# Sequential Redesign of an Antibody Fv against an HTH gntR-Type Domain-Containing Protein

The target is an HTH gntR-type domain-containing protein from Pseudomonadota.

Target sequence: MADDKTSEPMGPATASERVYREIKRLLMEEYWPRGTHLHPGKIAEMLSITKSSTAVREALYRLLGEGMVAHMEGRGFYVP

Starting antibody Fv, heavy chain (HC) then light chain (LC), each numbered sequentially: VH: EVQLVESGGGLVQPGGSLRLSCAASGFNILVHPMHWVRQAPGKGLEWVASINGLDDSTYYADSVKGRFTISADTSKNTAYLQMNSLRAEDTAVYYCARFTPPKAREQRAYWGQGTLVTVSS VL: DIQMTQSPSSLSASVGDRVTITCRASQSISNYLAWYQQKPGKAPKLLIYSASKLQSGVPSRFSGSRSGTDFTLTISSLQPEDFATYYCQQTYDSIILTFGQGTKVEIK

Predicted starting complex, target first:
């Protein structure tokens, strides 16, 4: 039987949460000026994770829902 | 332990070209915007150009637009300023600079030592 | 673009004098203003950030204040080592930098 009392996140969820927290920190500290294009691949490179941008895209969508980033068709994610 | 080291300054004739380098250590230029600021002899500080390493956007003072190009090579952690069609009024010490984010609890400003560009016949 | 108007362009003062230098921003920049000291042959050194916060290692005789778009650097008792040129910088726009014209402080 699996131990259902384990509270540790597993696999991709842990990576996505760490990516989300780091991007949010950079946004709150205003590392990037208004209008900066938030390329998922460049952000993945910046955070020293693999070429996969899935965790970064998930983090950006969470931040979009919180109003921390903006999104426009054709432009992608950007700093509001 | 942040360091910025400019190089590439020298004497050049009007209309000539020169490329300045700013080698960065102690931080990643992909993360922090990089700036060139110049100071003509006996004059004040004048912003020249900036680059945002995340999206490669570039920004220029009106006095240098069309003549100067800022760029970055993240693999070498080095920023560059390509200066074309140089004029006597471009004579200055050129500094590269990096600043902490505006909302940091304690702010720092990092400047290189400067490199002299002299544009003279 | 944000313009910074700094005055005076130069002043002469004696050791012990109170010195006041001002900058005015062309638009609201909140408290996003820095003050630098520059000595001949050296890069600028940050003294004050966020209009009034003293950088680590800077003597307490330096202070900064803000009233609307007007910013003031004060040296309460000028010392011989304070001979330098002082610049304000708006830090509201972190990409397009703007500096005041500078104030040269000469010690009598």
């Amino acid at each position: 039987m699996a131990d259902d009392k384990t509270s540790e996140p597993m696999g991709p969820a842990t990576a996505s949460e760490r990516v989300y927290r780091e991007i949010k920190r950079l946004l709150m500290e205003e590392y990037w000026p208004r209008g900066t294009h938030l390329h998922p691949g460049k952000i993945a490179e910046m955070l020293s994770i693999t070429k996969s941008s899935t965790a970064v895209r998930e983090a950006l969508y969470r931040l979009l829902g919180e109003g921390m980033v903006a999104h426009m068709e054709g432009r992608g994610f950007y700093v509001p | 332990e942040v360091q910025l080291v400019e190089s590439g300054g020298g004497l050049v004739q009007p209309g000539g070209s020169l490329r300045l380098s700013c080698a960065a250590s102690g931080f990643n230029i992909l993360v922090h915007p990089m700036h060139w600021v110049r100071q003509a002899p006996g004059k004040g500080l004048e912003w020249v150009a900036s680059i945002n390493g995340l999206d490669d956007s570039t920004y220029y003072a009106d006095s240098v637009k069309g003549r100067f190009t800022i760029s970055a090579d993240t693999s070498k952690n080095t920023a560059y300023l390509q200066m074309n069609s140089l004029r006597a009024e471009d004579t200055a010490v050129y500094y590269c600079a990096r600043f902490t984010p505006p909302k940091a609890r304690e702010q720092r400003a990092y400047w290189g030592q400067g490199t002299l560009v002299t544009v003279s016949s | 673009d944000i313009q910074m108007t700094q005055s005076p362009s130069s002043l002469s003062a004696s050791v012990g004098d109170r010195v006041t230098i001002t900058c005015r921003a062309s638009q609201s920049i909140s408290n996003y203003l820095a003050w630098y000291q520059q000595k001949p042959g050296k890069a600028p050194k940050l003294l004050i950030y966020s209009a009034s916060k003293l950088q680590s290692g800077v003597p307490s005789r330096f202070s900064g204040s803000r009233s609307g778009t007007d910013f003031t650097l004060t040296i309460s008792s000028l010392q011989p080592e304070d001979f330098a040129t002082y610049y304000c910088q708006q830090t509201y726009d972190s990409i397009i930098l703007t500096f005041g014209q500078g104030t040269k402080v000469e010690i009598k």

Structures and binding changes alike are computed, the latter judged from a structure prediction model's confidence in the interface, and nothing here is measured in the laboratory.

## 1. L30Y and V31F in the HC

The first round makes two replacements in CDR-H1: L to Y at position 30 and V to F at position 31. In the starting design, which serves as the first template, HC L30 lies against E45 and M46 of the target, and HC V31 against the target's Y31 and M46.

Binding to the target under this pair is predicted to be impaired, and the template stands. HC Y30 now rests on K42 instead of E45 and M46, while HC F31 touches E45 and M46 and forms a hydrogen bond to Y31 through its backbone. The larger, more polar tyrosine may give up useful apolar contact with M46, though the pair cannot be separated.

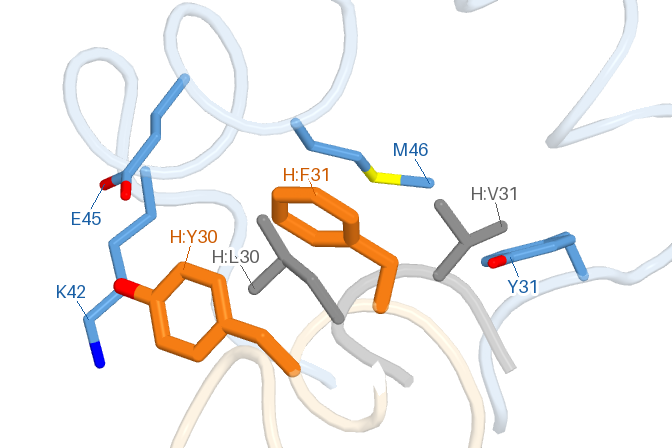
Close-up of L30Y and V31F in the HC, old side chains gray and new ones orange, with target residues Y31, K42, E45 and M46 in blue. Only one of the repeated predictions is pictured each time, with dashes for its possible hydrogen bonds; only those that persist from model to model count as bonds in the text.

## 2. D55S in the HC and I95D in the LC

This round takes D to S at HC position 55, in CDR-H2, and I to D at LC position 95, in CDR-L3. HC D55 lies against T36 and H37 of the target, and its side chain hydrogen-bonds to the backbone of H37. LC I95 rests on the target's P33.

On the matter of D55S with I95D, predicted binding suffers badly; neither replacement is kept. The model no longer places the variant on the target with confidence, so no new contacts can be read. Serine lacks aspartate's charge, and the new LC aspartate sets a charge where an apolar side chain met a proline; either change could contribute.

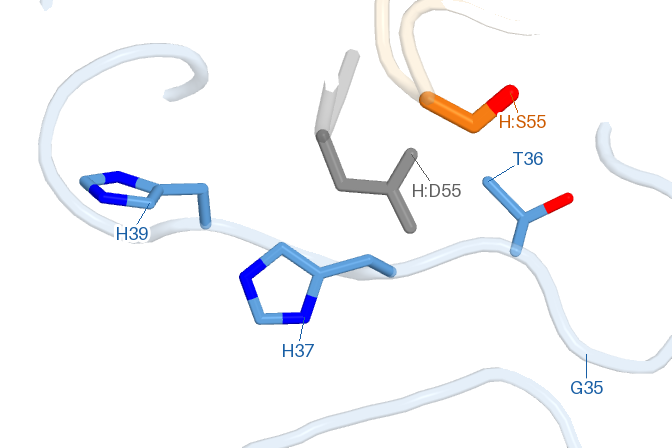
Close-up of D55S in the HC, with target residues G35, T36, H37 and H39.

## 3. N52M and K103R in the HC

Here N becomes M at position 52 in CDR-H2, and K becomes R at position 103 in CDR-H3. HC N52 hydrogen-bonds to the target's T36. HC K103 lies along E29 and E30 and forms a salt bridge with E30.

Following N52M and K103R, predicted binding to the target is reduced, and the template is unchanged. HC R103 keeps both glutamate contacts and the salt bridge, as its matching positive charge would allow. HC M52, by contrast, leaves T36 and rests on W32. Losing a polar partner for T36 is a plausible cost, but the arginine is not cleared of blame.

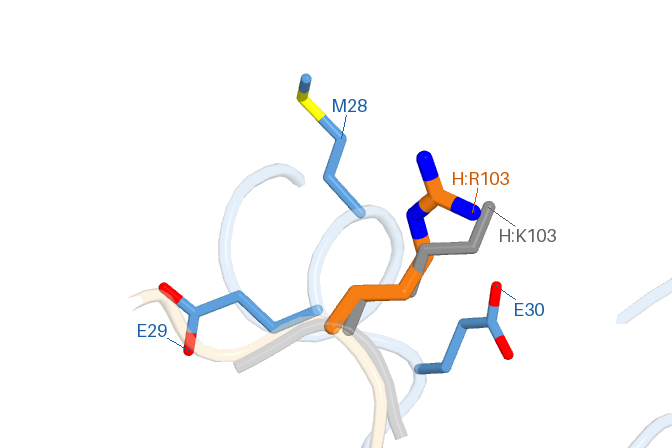
Close-up of K103R in the HC, with target residues M28, E29 and E30.

## 4. N52D and D55G in the HC

Two CDR-H2 positions change together: N to D at 52 and D to G at 55. In the template, HC N52 hydrogen-bonds to T36 of the target, while HC D55 touches T36 and H37 and holds the backbone of H37 with its side chain.

The verdict on N52D with D55G is greatly reduced predicted binding, and the template stays as it is. Again the model finds no placement it trusts, so the new contacts are unknown. Glycine has no side chain with which to replace the aspartate's bond to H37, which may account for much of the loss; the part played by HC D52 remains open.

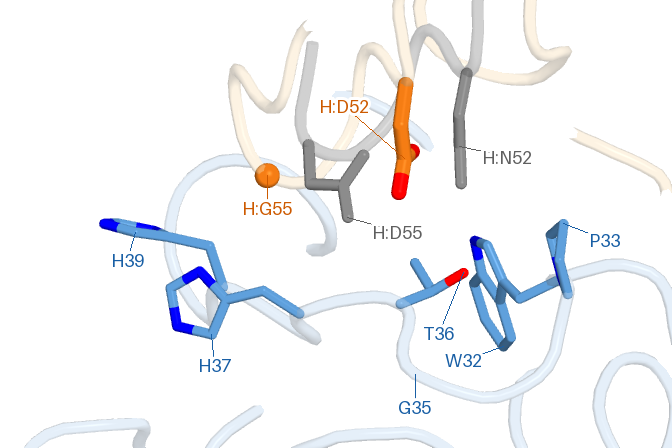
Close-up of N52D and D55G in the HC, with target residues W32, P33, G35, T36, H37 and H39.

## 5. P101R in the HC

A single replacement, P to R at position 101, falls in CDR-H3. HC P101 lies against E29 and Y31 of the target.

Predicted binding after P101R is weaker, and the proline remains. On paper the arginine gains contacts: it still touches E29 and Y31, and adds a salt bridge to E29 and a hydrogen bond to Y31. It also brings its positive charge close to the target's R25. That repulsion may offset the gains, and the case shows that a longer list of contacts need not mean a better predicted interface.

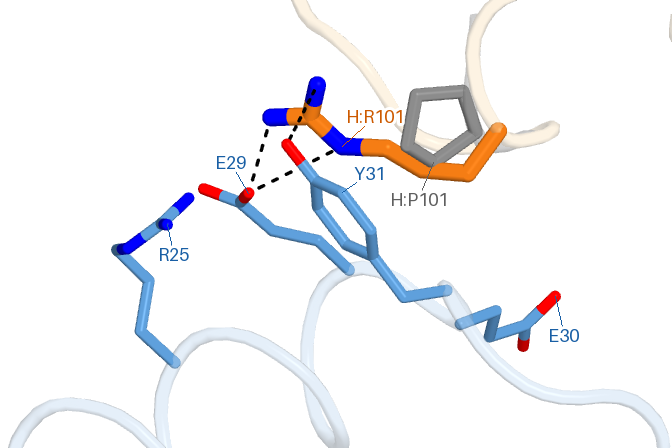
Close-up of P101R in the HC, with target residues R25, E29, E30 and Y31.

## 6. L54V and P102L in the HC

This round pairs L to V at position 54 in CDR-H2 with P to L at position 102 in CDR-H3. HC L54 touches W32, T36 and K42 of the target, and its backbone hydrogen-bonds to K42. HC P102 rests on E30.

Variant L54V with P102L on the binder: predicted affinity decreases relative to the running best, so both old residues stay. HC V54 retains only W32, and HC L102 has little more than a glancing contact with E29 and E30. The smaller valine probably reaches less of the target than leucine does, although the change at position 102 may also matter.

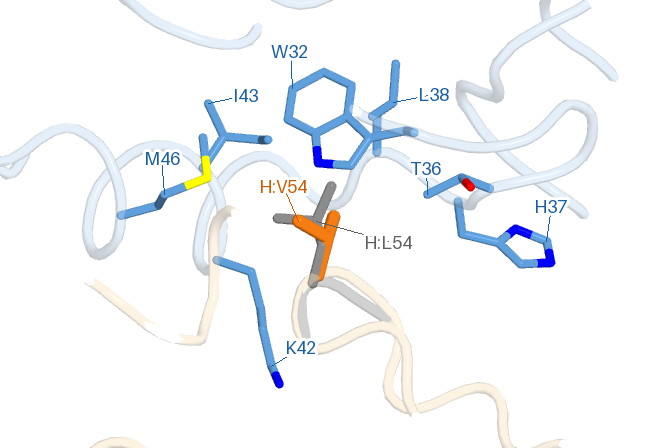
Close-up of L54V in the HC, with target residues W32, T36, H37, L38, K42, I43 and M46.

## 7. G53A in the HC

G becomes A at position 53 in CDR-H2. HC G53 meets the target through its backbone, which hydrogen-bonds to K42.

Binding to the target under G53A is predicted to be improved, and the alanine enters the template. HC A53 makes the same backbone hydrogen bond to K42 and no new contact. The contacts therefore do not explain the gain; they show only that the small added methyl group is tolerated here.

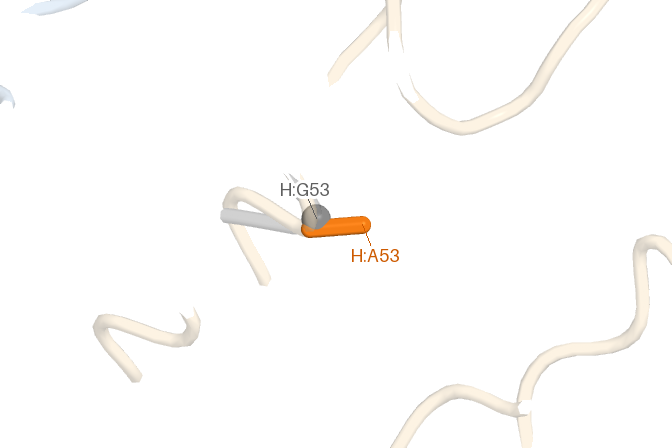
Close-up of G53A in the HC, where no target residue is close enough to be drawn.

## 8. H32F and T100S in the HC

On the template carrying A53, H becomes F at position 32 in CDR-H1 and T becomes S at position 100 in CDR-H3. HC H32 lies against the target's Y31, whereas HC T100 has no lasting contact with the target.

On the matter of H32F with T100S, predicted binding improves, and both replacements are carried forward. HC F32 still rests on Y31, and HC S100 remains without a target contact. A less polar aromatic ring may suit the tyrosine better than histidine does, but the round does not isolate either replacement.

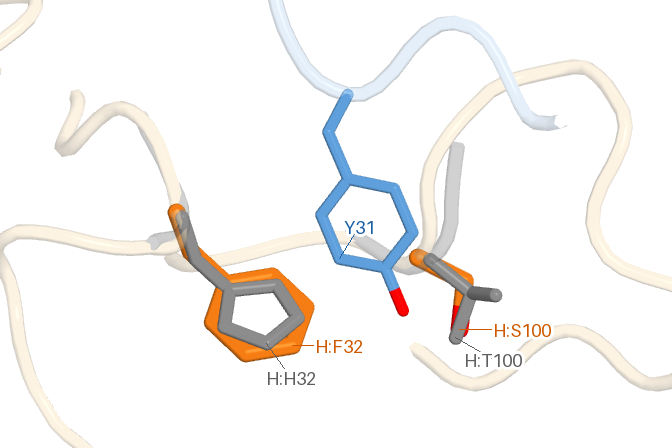
Close-up of H32F and T100S in the HC, with target residue Y31.

## 9. L54P and K103R in the HC

L becomes P at position 54, and K becomes R at position 103. In the current template HC L54 touches W32 and K42 of the target. HC K103 lies along E29 and E30, with a salt bridge to E30 and a backbone-to-backbone hydrogen bond with E29.

Following L54P and K103R, predicted binding to the target is sharply reduced, and the template is kept. HC P54 holds W32 but loses K42. HC R103 keeps its glutamate contacts and salt bridge but not the backbone bond to E29. Elsewhere, HC N52 gains contact with the target's P33, and HC V31 loses a backbone hydrogen bond to W32. Proline's smaller apolar side chain may cover less of the target than leucine, though the arginine could share in the loss.

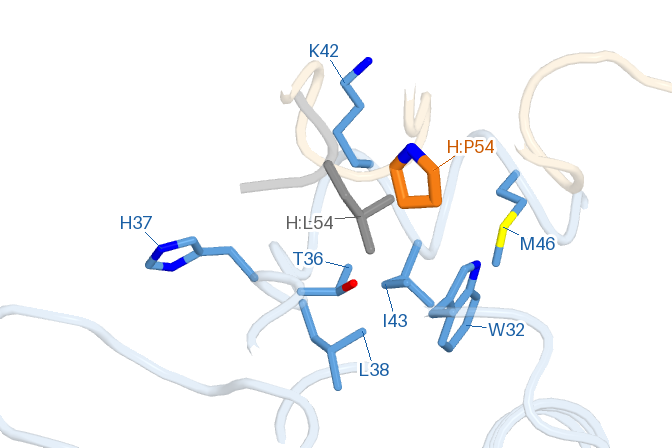
Close-up of L54P in the HC, with target residues W32, T36, H37, L38, K42, I43 and M46.

## 10. E106K in the HC

E becomes K at position 106 in CDR-H3, a reversal of charge. HC E106 makes no lasting contact with the target.

The verdict on E106K is reduced predicted binding, and the glutamate stays. HC K106 is equally without a target contact, so the interface offers no direct explanation for the loss.

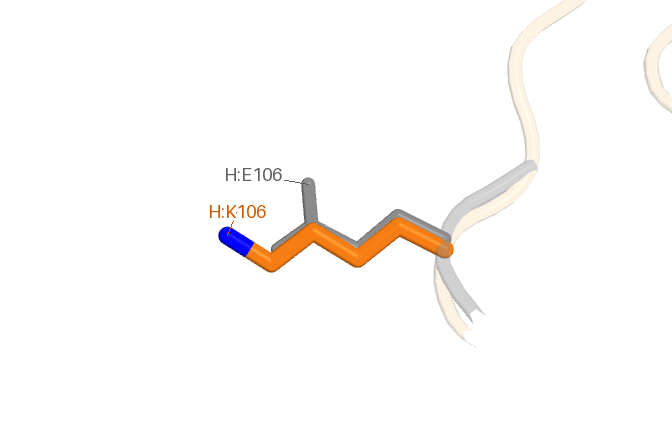
Close-up of E106K in the HC, where no target residue is close enough to be drawn.

## 11. P33I in the HC and I95V in the LC

P becomes I at HC position 33 in CDR-H1, and I becomes V at LC position 95 in CDR-L3. HC P33 has only a marginal contact with the target's Y31, while LC I95 rests on the target's P33.

Predicted binding after P33I with I95V is stronger, and both replacements join the template. HC I33 now lies against the target's P33, and LC V95 keeps its own contact there. HC L54 also reaches I43, while HC V31 loses its backbone hydrogen bond to W32. A larger apolar side chain at HC 33 may help cover the proline, but the credit cannot be divided between the two chains.

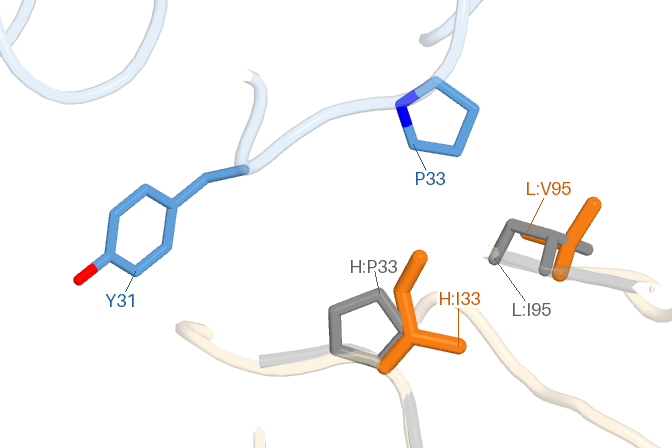
Close-up of P33I in the HC and I95V in the LC, with target residues Y31 and P33.

## 12. E106K in the HC and S30G in the LC

E to K at HC position 106 returns on the new template, now beside S to G at LC position 30 in CDR-L1. Neither HC E106 nor LC S30 has a lasting contact with the target.

Variant E106K with S30G on the binder: predicted affinity is matched to the running best, and the template is left alone. Neither new residue gains a target contact, which fits a neutral result.

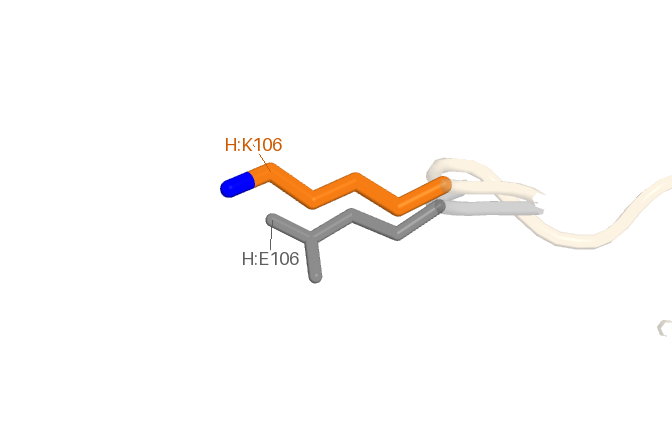
Close-up of E106K in the HC, where no target residue is close enough to be drawn.

## 13. D55T and P102Y in the HC

D becomes T at position 55, and P becomes Y at position 102. HC D55 touches T36 and H37 of the target and hydrogen-bonds to the backbone of H37 through its side chain; HC P102 rests on E30.

Binding to the target under D55T with P102Y is predicted to be severely impaired, and neither replacement is retained. The model has no trustworthy placement for the variant. Threonine is polar but uncharged, so the loss of aspartate's negative charge may matter here, while the bulkier HC Y102 remains a possible contributor.

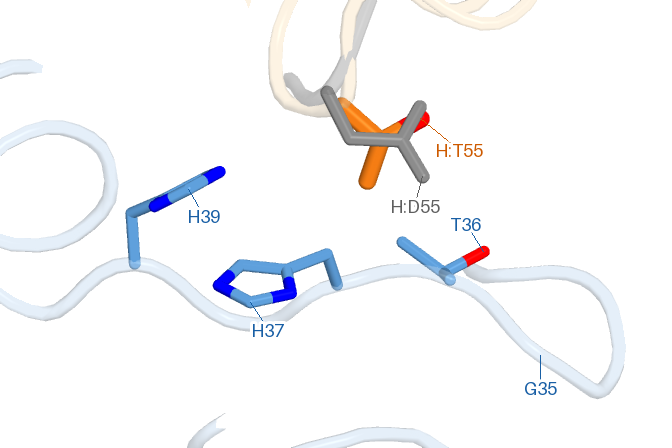
Close-up of D55T in the HC, with the variant laid onto the earlier design's pose and target residues G35, T36, H37 and H39 drawn.

## 14. R105K and R108E in the HC

Two CDR-H3 positions change: R to K at 105, which keeps the charge, and R to E at 108, which reverses it. Neither arginine has a lasting contact with the target.

On the matter of R105K with R108E, predicted binding is unaffected, and the template stands. HC K105 and HC E108 also stay clear of the target, consistent with the absence of any visible effect.

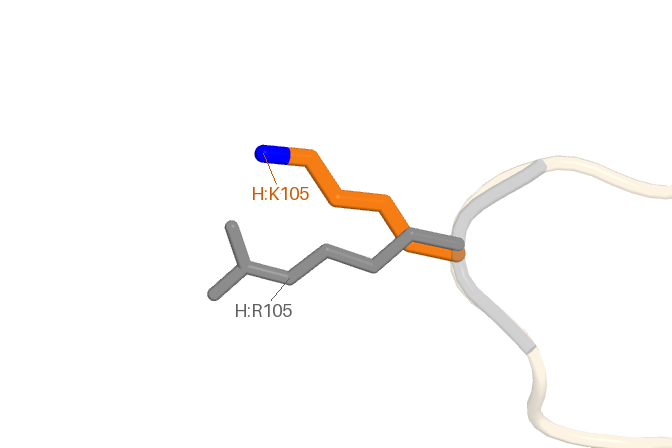
Close-up of R105K in the HC, where no target residue is close enough to be drawn.

## 15. L30G in the HC

L becomes G at position 30 in CDR-H1, this time alone. HC L30 lies against E45 and M46 of the target.

Following L30G, predicted binding to the target is reduced, and the leucine stays. HC G30 has only a faint contact with M46. Nearby, HC N28 gains hydrogen bonds to S48 and to the backbone of M46, and HC V31 gains a backbone bond to W32. Against these, HC V31 loses Y31, HC I33 loses the target's P33 and HC L54 loses K42. Removing the apolar side chain probably costs more than the new polar contacts return.

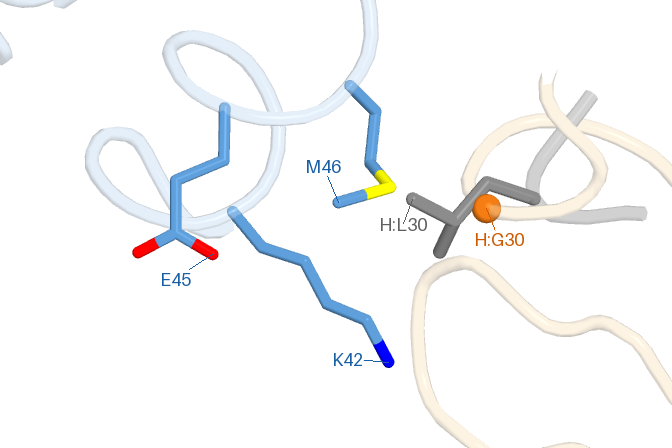
Close-up of L30G in the HC, with target residues K42, E45 and M46.

## 16. E106K in the HC

E to K at position 106 is now made alone on the template that carries HC I33 and LC V95. HC E106 still has no lasting contact with the target.

The verdict on E106K is unchanged predicted binding, and the template is not altered. HC K106 makes no target contact either. The same replacement lowers the prediction in round 10, so its effect appears to depend on the surrounding design, in a way the contacts do not reveal.

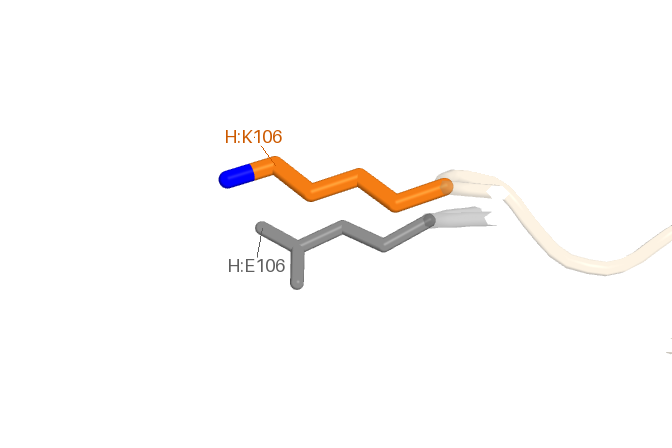
Close-up of E106K in the HC, where no target residue is close enough to be drawn.

## 17. K53S in the LC

K becomes S at LC position 53 in CDR-L2, exchanging a charged side chain for a small polar one. LC K53 makes no lasting contact with the target.

Predicted binding after K53S is the same, and the lysine is kept. LC S53 is likewise free of the target, so the lost charge has no evident partner there.

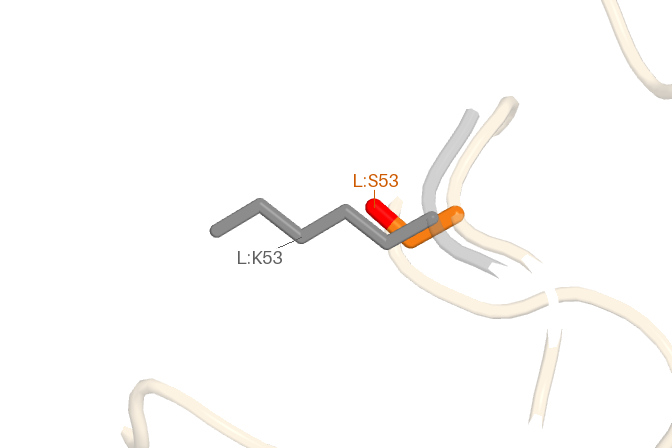
Close-up of K53S in the LC, where no target residue is close enough to be drawn.

## 18. K53S and Y92L in the LC

K to S at LC position 53 is joined by Y to L at LC position 92 in CDR-L3. Neither original residue has a lasting contact with the target.

Variant K53S with Y92L on the binder: predicted affinity is matched to the running best, and the template stays. Neither LC S53 nor LC L92 reaches the target, so even the loss of an aromatic ring at position 92 passes without a visible effect.

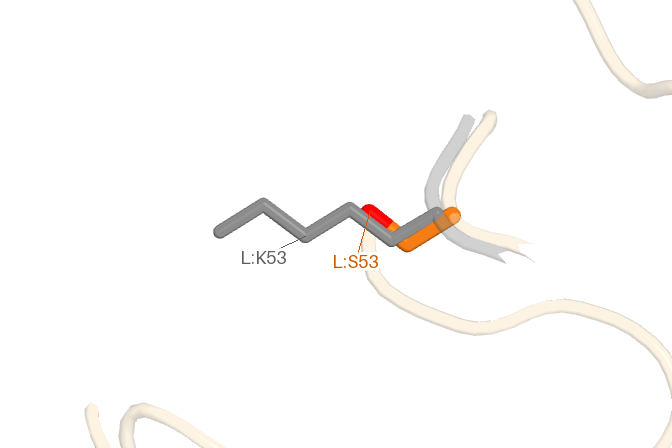
Close-up of K53S in the LC, where no target residue is close enough to be drawn.

## The resulting design

The overall best is the template set in round 11, which carries H32F, P33I, G53A and T100S in the HC and I95V in the LC. Its predicted binding is far better than that of the starting design, and its interface is modelled with confidence.

Final design: VH: EVQLVESGGGLVQPGGSLRLSCAASGFNILVFIMHWVRQAPGKGLEWVASINALDDSTYYADSVKGRFTISADTSKNTAYLQMNSLRAEDTAVYYCARFSPPKAREQRAYWGQGTLVTVSS VL: DIQMTQSPSSLSASVGDRVTITCRASQSISNYLAWYQQKPGKAPKLLIYSASKLQSGVPSRFSGSRSGTDFTLTISSLQPEDFATYYCQQTYDSVILTFGQGTKVEIK

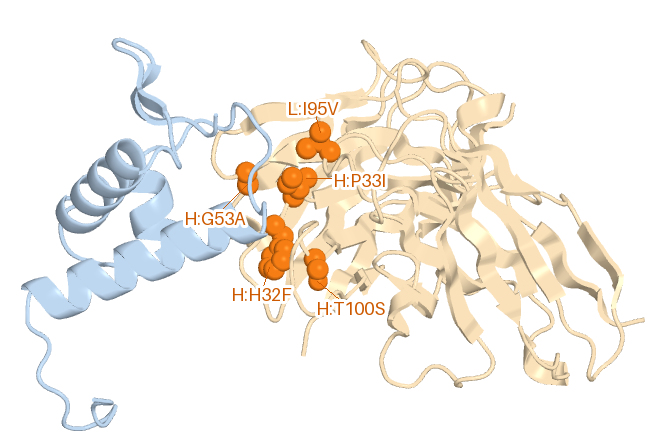
The whole final complex, target pale blue and binder pale orange, with the side chains that differ from the start shown as orange spheres.

## What this target wants from a binder

The predictions favor an interface carried mainly by the HC, with the LC adding an apolar contact at position 95. At HC 30 they favor leucine against E45 and M46: glycine alone is worse, and tyrosine is worse in company with V31F. Phenylalanine at HC 32 and isoleucine at HC 33 belong to the best design, facing the target's Y31 and P33, but each arrives with a partner and its share of the gain is unproven.

In CDR-H2, aspartate at HC 55 is the most consistent requirement. Serine, glycine and threonine each coincide with a large predicted loss, although always beside another replacement. Leucine at HC 54 is preferred over valine and proline with the same caution, and asparagine at HC 52, which bonds to T36, over methionine and aspartate. Alanine at HC 53 is favored on its own evidence.

In CDR-H3, the target's E29 and E30 call for a positive charge at HC 103. Lysine is the safer choice, since arginine keeps the salt bridge yet appears only in losing pairs. More positive charge is not automatically better: arginine at HC 101 fares worse than proline. Proline at HC 102 is also best kept, as leucine and tyrosine both appear in weaker variants.

At LC 95 a small apolar side chain suits the target's P33, and a charged one is best avoided. Positions without target contact, such as HC 105 and 108 and LC 30, 53 and 92, appear tolerant in the combinations tried. HC 106 is less certain, because its effect changes with the template.